# A nanobody against a Rop family RNA-binding protein

The surface this nanobody covers consists of two helices and the loop between them, on a bacterial Rop family plasmid primer RNA-binding protein. The structures and all effects on binding described here are model predictions, untested by experiment.

Target sequence: MSLSADEMKALQKEVSKKKRIATEWAGQMHDLAEERLPIGFEEIHTIAKATYDACLAWKEAADKLQAAESEAVSS

Starting nanobody: QVQLQESGGGLVQPGGSLRLSCAASGTLVSENAMGWYRQAPGKERELVASINKKGSTAYAESVEGRFTISRDNVKNTLYLQMNSLKPEDTAMYYCRDMNTGSWGQGTQVTVSS

Residues are numbered sequentially along each chain, without an antibody numbering scheme. The binder's CDR2 lies against target E24, W25, Q28 and D31 on the first helix. Its CDR3 reaches target R36 and the acidic pair E42 and E43, while framework residues cover both helices.

All mutations are in the binder. Each variant is built on and compared with the baseline, the best design up to that point.

## CDR2 along the first helix

S56Q lengthens a CDR2 residue whose backbone hydrogen-bonds to target Q28. The variant's affinity probably rises above that of the starting design. Q56 keeps the same bond and adds no clear contact, so the contacts leave the gain unexplained. S56Q enters the baseline.

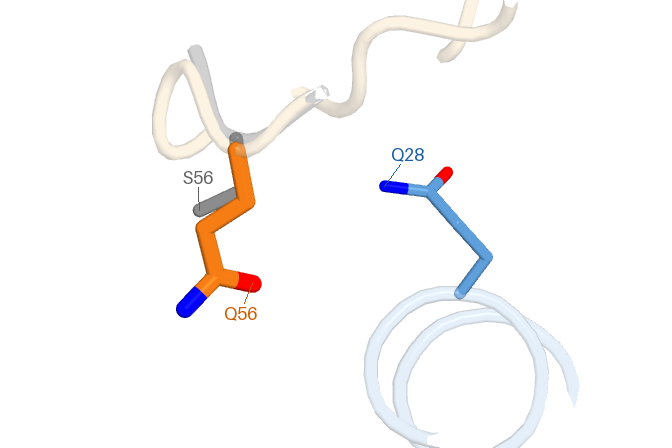
Close-up of S56Q beside target Q28, with the old side chain gray, the new one orange and target residues blue. Dashes in these pictures mark polar contacts in a single prediction; a bond that most other predictions lack is treated as absent in the text.

T57H/A58V changes two neighbors: T57 grazes target E24 and Q28, while A58 packs against E24, W25 and Q28. When the pair is modeled, the complex is destabilized. H57 brushes only E24, and V58 keeps alanine's partners. Binder K53 gains a salt bridge to target E35, but binder Y37, S50 and N52 all lose packing. The added bulk may shift the binder, though either mutation could be responsible.

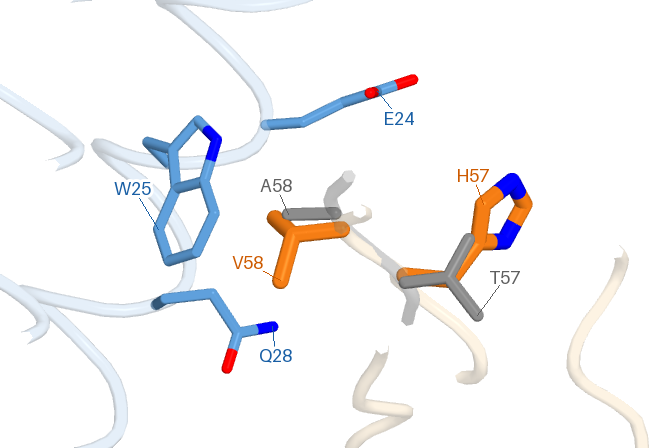
Close-up of T57H/A58V with target E24, W25 and Q28.

T57P alone replaces the threonine that skims target E24 and Q28. According to the prediction, it makes the binder much worse at holding the target. Proline makes the same faint contacts, which cannot explain the loss. Its ring restricts the backbone and removes an amide hydrogen, possibly distorting a strand that binds through the backbone at positions 56 and 59.

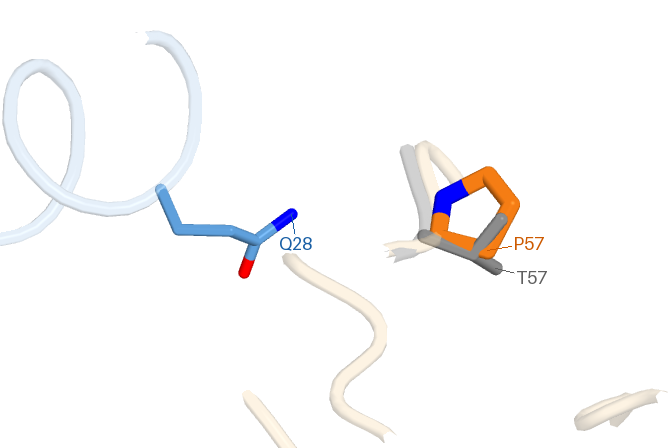
Close-up of T57P with target Q28.

S50R/Q56R introduces two arginines. S50 packs on target W25 and, like the backbone of Q56, hydrogen-bonds to Q28. In the computed comparison, this variant falls far short of the baseline. R50 and R56 form salt bridges to target E43 and D31 respectively, but R50 also approaches the positive target R36. Binder A33 loses its packing on R36, and Y37 loses target E43 and T46. Crowding and repulsion may outweigh the new charge pairs.

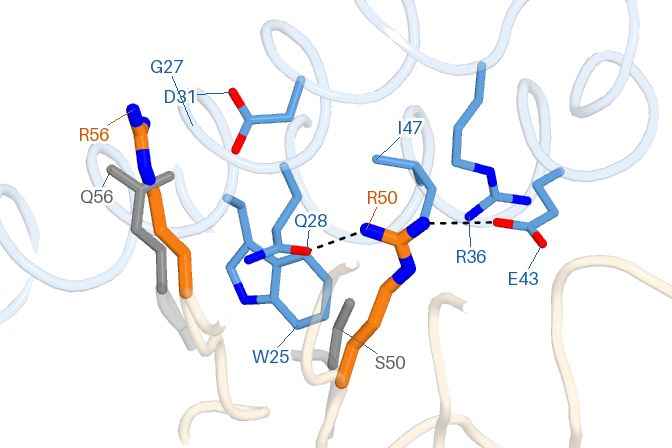
Close-up of S50R/Q56R with target W25, G27, Q28, D31, R36, E43 and I47.

## The region around target R36 and E43

M98Q alters a CDR3 methionine that rests on target E43 and I47. One would expect this variant to bind more tightly than the baseline. Q98 stays against E43, gives up I47 and hydrogen-bonds to target R36. An amide plausibly suits these charged surroundings better than methionine does, although the new bond need not be the whole reason. M98Q joins S56Q in the baseline.

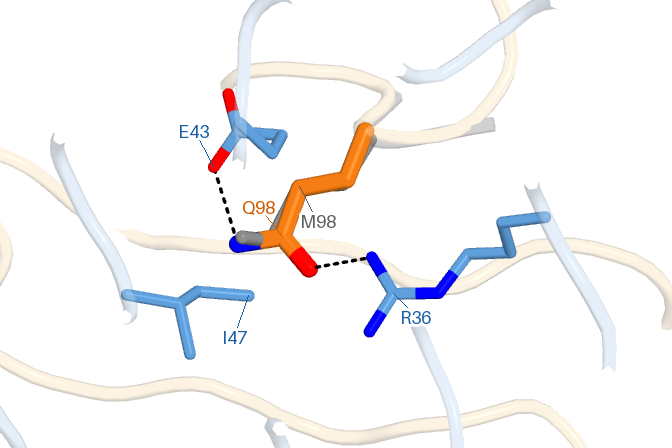
Close-up of M98Q with target R36, E43 and I47.

S50Y/R96Y replaces the serine against target W25 and Q28, along with the arginine that forms salt bridges to E42 and E43. The predicted verdict is that the pair destabilizes binding. Y50 reaches target I47 and hydrogen-bonds to R36, while Y96 packs on E43 with no charge to offer. Binder N99 also loses its packing on R36. The missing salt bridges are a likely cost, but bulk at position 50 may contribute.

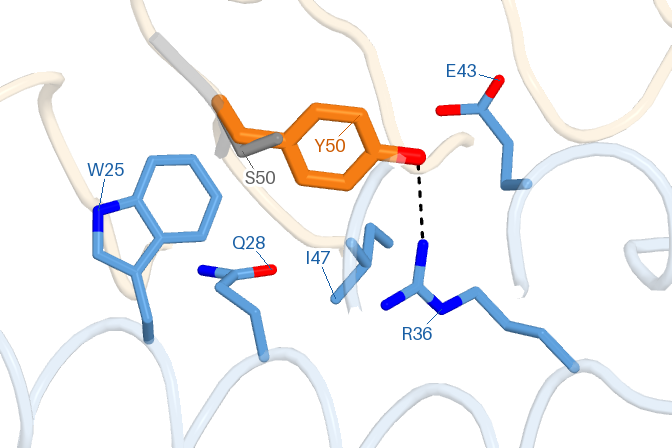
Close-up of S50Y with target W25, Q28, R36, E43 and I47.

S50R/N99L changes the same serine, next to target W25 and Q28, and the asparagine that packs on target R36. The variant's affinity probably sinks below the baseline's. R50 forms a salt bridge to target E43 while binder R96 loses its own, suggesting that the arginines compete for one partner. L99 only grazes target R36 and I39, and binder A33 and E61 lose packing as well. Neither mutation can be blamed alone.

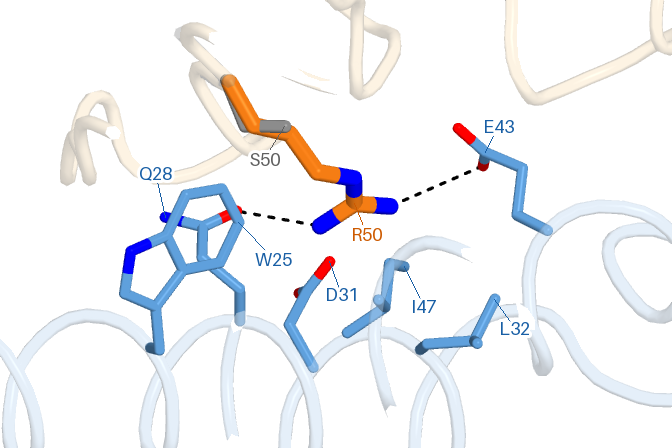
Close-up of S50R with target W25, Q28, D31, L32, E43 and I47.

N52T/Q98L involves N52, which lies against target D31, and Q98, which contacts R36 and E43. When the pair is modeled, the stability of the complex is essentially unaffected. T52 packs on target Q28 and D31, and L98 on R36 and E43. The hydrogen bond from position 98 thus seems dispensable here, though opposing effects of the two mutations could cancel. The baseline retains N52 and Q98.

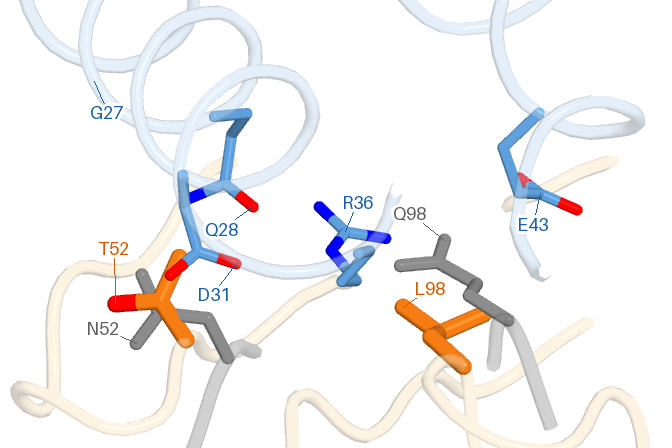
Close-up of N52T/Q98L with target G27, Q28, D31, R36 and E43.

## Contacts with target W25 and the interhelical region

Y59F removes the hydroxyl from a residue whose backbone hydrogen-bonds to target W25. According to the prediction, the binder becomes no better or worse at holding the target. F59 makes the same backbone bond, so the hydroxyl appears to add little. The baseline keeps tyrosine.

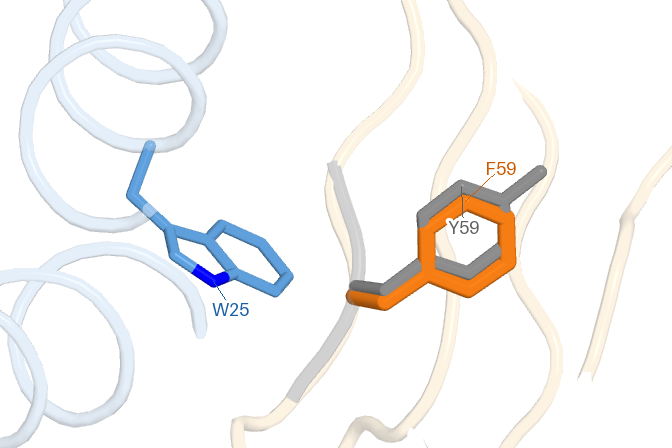
Close-up of Y59F with target W25.

N99T puts a branched side chain in place of the asparagine lying against target R36. Its computed standing roughly matches the baseline's. T99 makes only glancing contact with target R36, I39 and G40, and binder Y37 loses its packing on T46. Asparagine's contact seems to matter little, but the mutation offers no gain and is not carried forward.

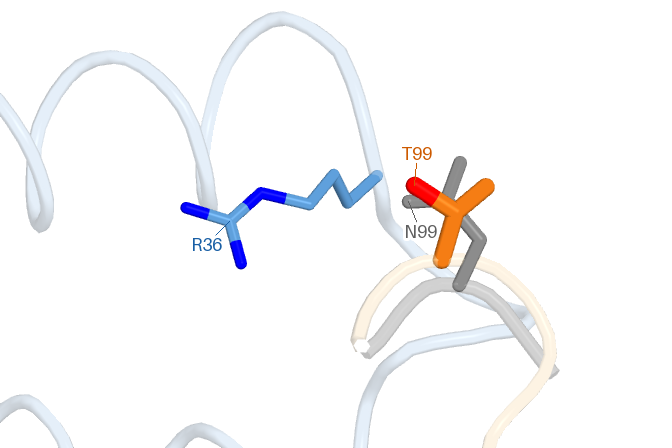
Close-up of N99T with target R36.

R96W exchanges the arginine paired with target E42 and E43 for a large, neutral ring system. One would expect this variant to bind far more weakly than the baseline. W96 packs on E43, but both salt bridges disappear, as does binder N99's packing on target R36. Together with the variant containing R96Y, this suggests that aromatic packing cannot replace a positive charge beside the glutamates.

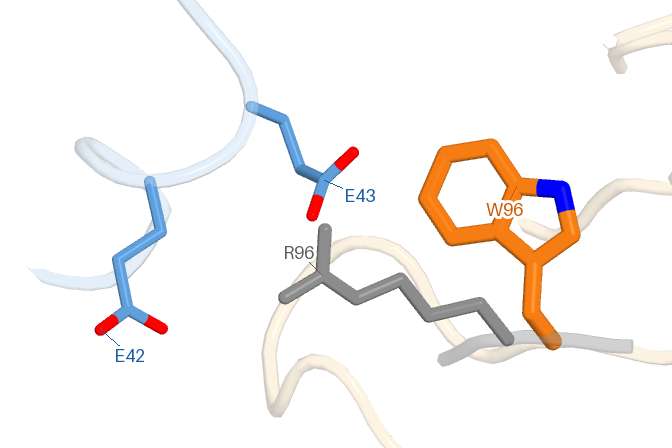
Close-up of R96W with target E42 and E43.

A58V, now on its own, enlarges the alanine nestled among target E24, W25 and Q28. The modeled verdict is that it destabilizes binding. Valine touches the same three residues, but other contacts go: binder Y37 with target T46, S50 with W25, and the Q56 backbone with Q28. Two extra methyl groups may be enough to push the surfaces apart, which could also account for the T57H/A58V result.

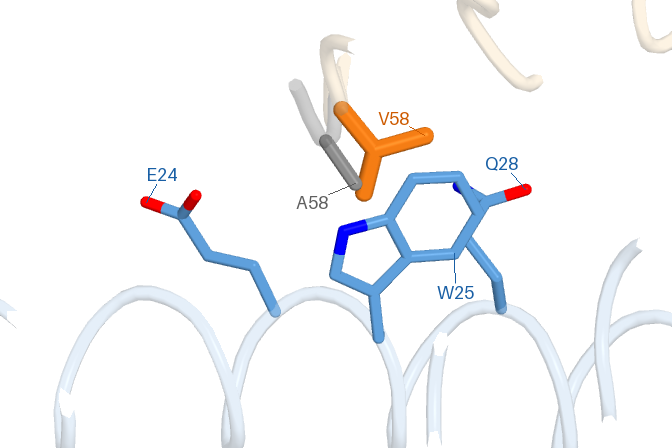
Close-up of A58V with target E24, W25 and Q28.

G101S adds a side chain to a CDR3 glycine that only skirts target E42. The variant's affinity probably stays level with the baseline's. S101 packs on E42 and hydrogen-bonds to it. Such a bond at the rim may simply replace one to water, for little net benefit. Glycine remains in the baseline.

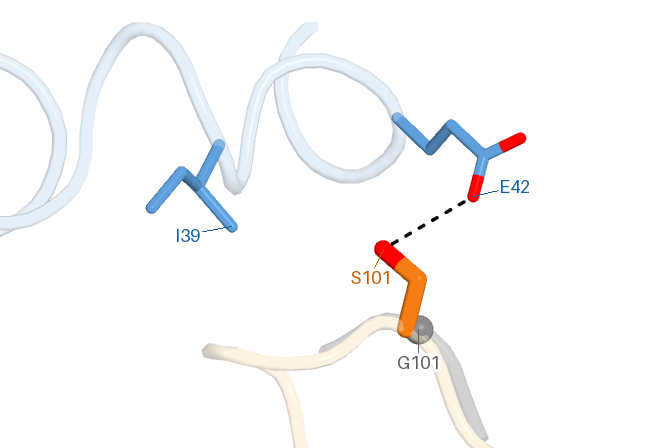
Close-up of G101S with target I39 and E42.

## The CDR2 face and the flanking CDR3 contacts

N52D/A58R places charges where N52 meets target D31 and where A58 meets E24, W25 and Q28. When the pair is modeled, the complex is severely destabilized. The binder cannot be placed reliably, so no new contacts can be assigned. In the baseline geometry, D52 would face another aspartate and R58 would enter a space that seems tight even for valine. Either could be damaging.

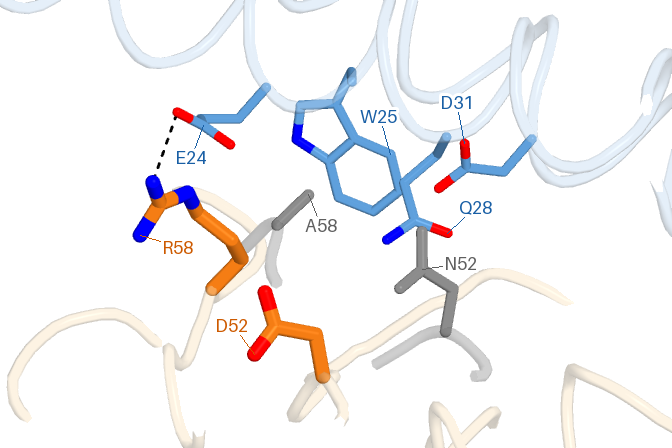
Close-up of N52D/A58R with target E24, W25, Q28 and D31.

A58M substitutes a long, flexible, uncharged side chain for the alanine against target E24, W25 and Q28. According to the prediction, it makes the binder far worse at holding the target. Again, no trustworthy binding arrangement emerges. Since branched, charged and flexible replacements all appear in poorer variants, size is the simplest explanation at position 58.

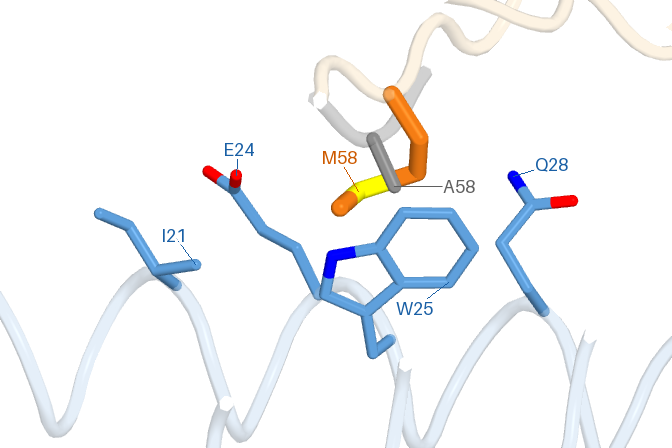
Close-up of A58M with target I21, E24, W25 and Q28.

N99S shortens the residue that packs on target R36. In the computed comparison, the variant is about equal to the baseline. Like threonine, serine only brushes target R36, I39 and G40, supporting the view that this position tolerates small polar residues. N99 stays.

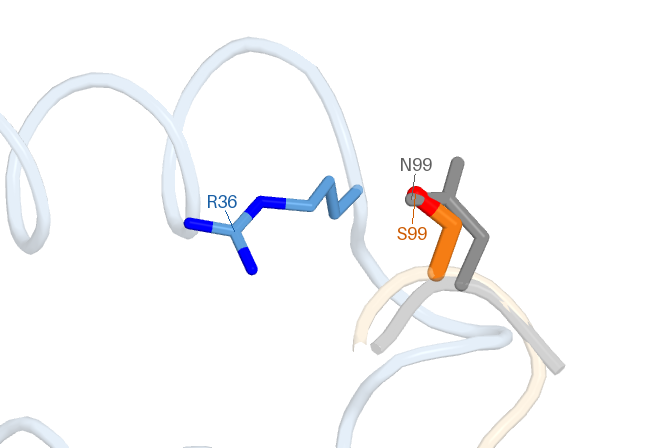
Close-up of N99S with target R36.

N52T/R96K changes the asparagine against target D31 and the arginine bridging E42 and E43. One would expect this variant to bind more tightly than the baseline. T52 still packs on D31. K96 keeps the packing and salt bridge with E43 but lacks the bridge to E42, and binder Y37 loses target T46. Retaining the charge likely helps preserve the interface, but the contacts do not explain the improvement, and neither mutation is tested alone. Both enter the baseline.

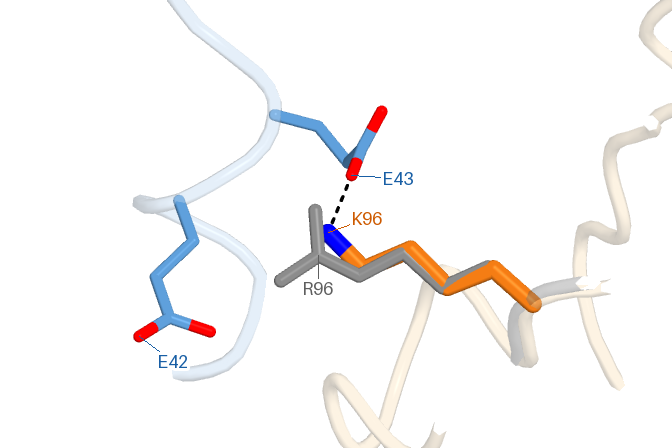
Close-up of R96K with target E42 and E43.

S50A removes the hydroxyl from the serine that packs on target W25 and hydrogen-bonds to Q28. The predicted verdict is that it strongly destabilizes binding, and the mutation is discarded. The model finds no dependable placement for the binder. Given the poorer variants with arginine or tyrosine here, the position seems to need a side chain that is both small and polar.

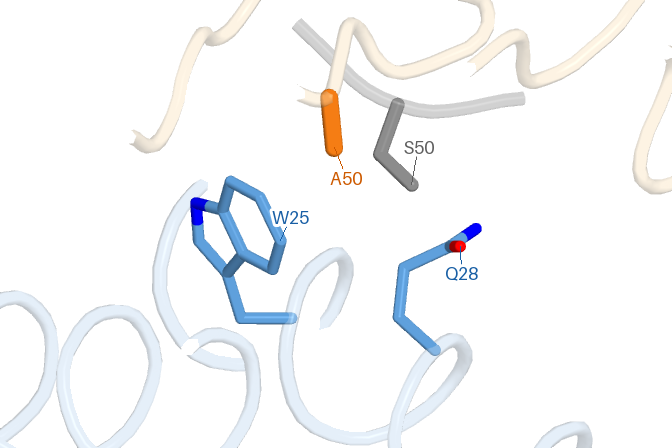
Close-up of S50A with target W25 and Q28.

## What the target asks of a binder

The best design carries N52T/S56Q/R96K/M98Q. It is predicted to bind far better than the starting nanobody, and its modeled interface is moderately confident.

Final nanobody: QVQLQESGGGLVQPGGSLRLSCAASGTLVSENAMGWYRQAPGKERELVASITKKGQTAYAESVEGRFTISRDNVKNTLYLQMNSLKPEDTAMYYCKDQNTGSWGQGTQVTVSS

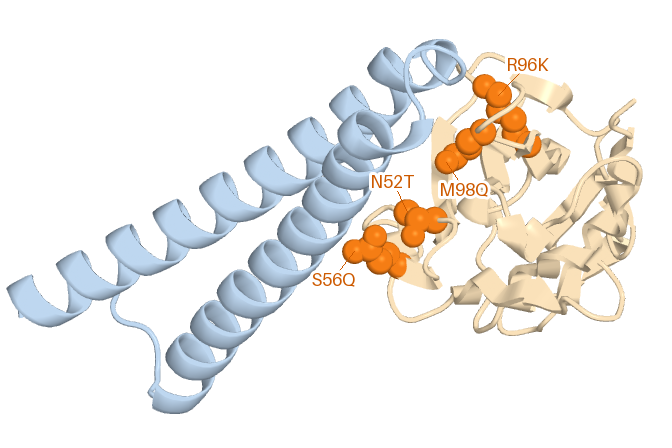
The whole final complex, with the target pale blue, the binder pale orange and side chains that differ from the start shown as orange spheres.

The predictions favor a close fit around target W25 and Q28, with serine at binder position 50 and alanine at 58. Positions 56 and 59 bind this patch through the backbone. Glutamine is preferred to serine at 56, tyrosine and phenylalanine serve equally at 59, and threonine is retained at 57.

Opposite target E43, they favor a positive side chain at binder position 96. The best combination has lysine there and threonine at 52, against target D31. At 98, between target R36 and E43, glutamine is preferred to methionine, and leucine is tolerated alongside T52. Positions 99 and 101 accept the small polar replacements tried.

Several unmutated binder residues complete the modeled interface, although their importance is untested. A33 packs on target R36, Y37 hydrogen-bonds to E43, and L47 covers W25 and T46. E61 forms a salt bridge with target K18, and E64 with K17 and R20.

The predictions argue against anything larger than alanine at 58, proline at 57, an aromatic residue at 96, and either removing the hydroxyl or adding bulk at 50. Extra salt bridges and hydrogen bonds do not by themselves improve predicted binding, especially when they come at the expense of the existing fit.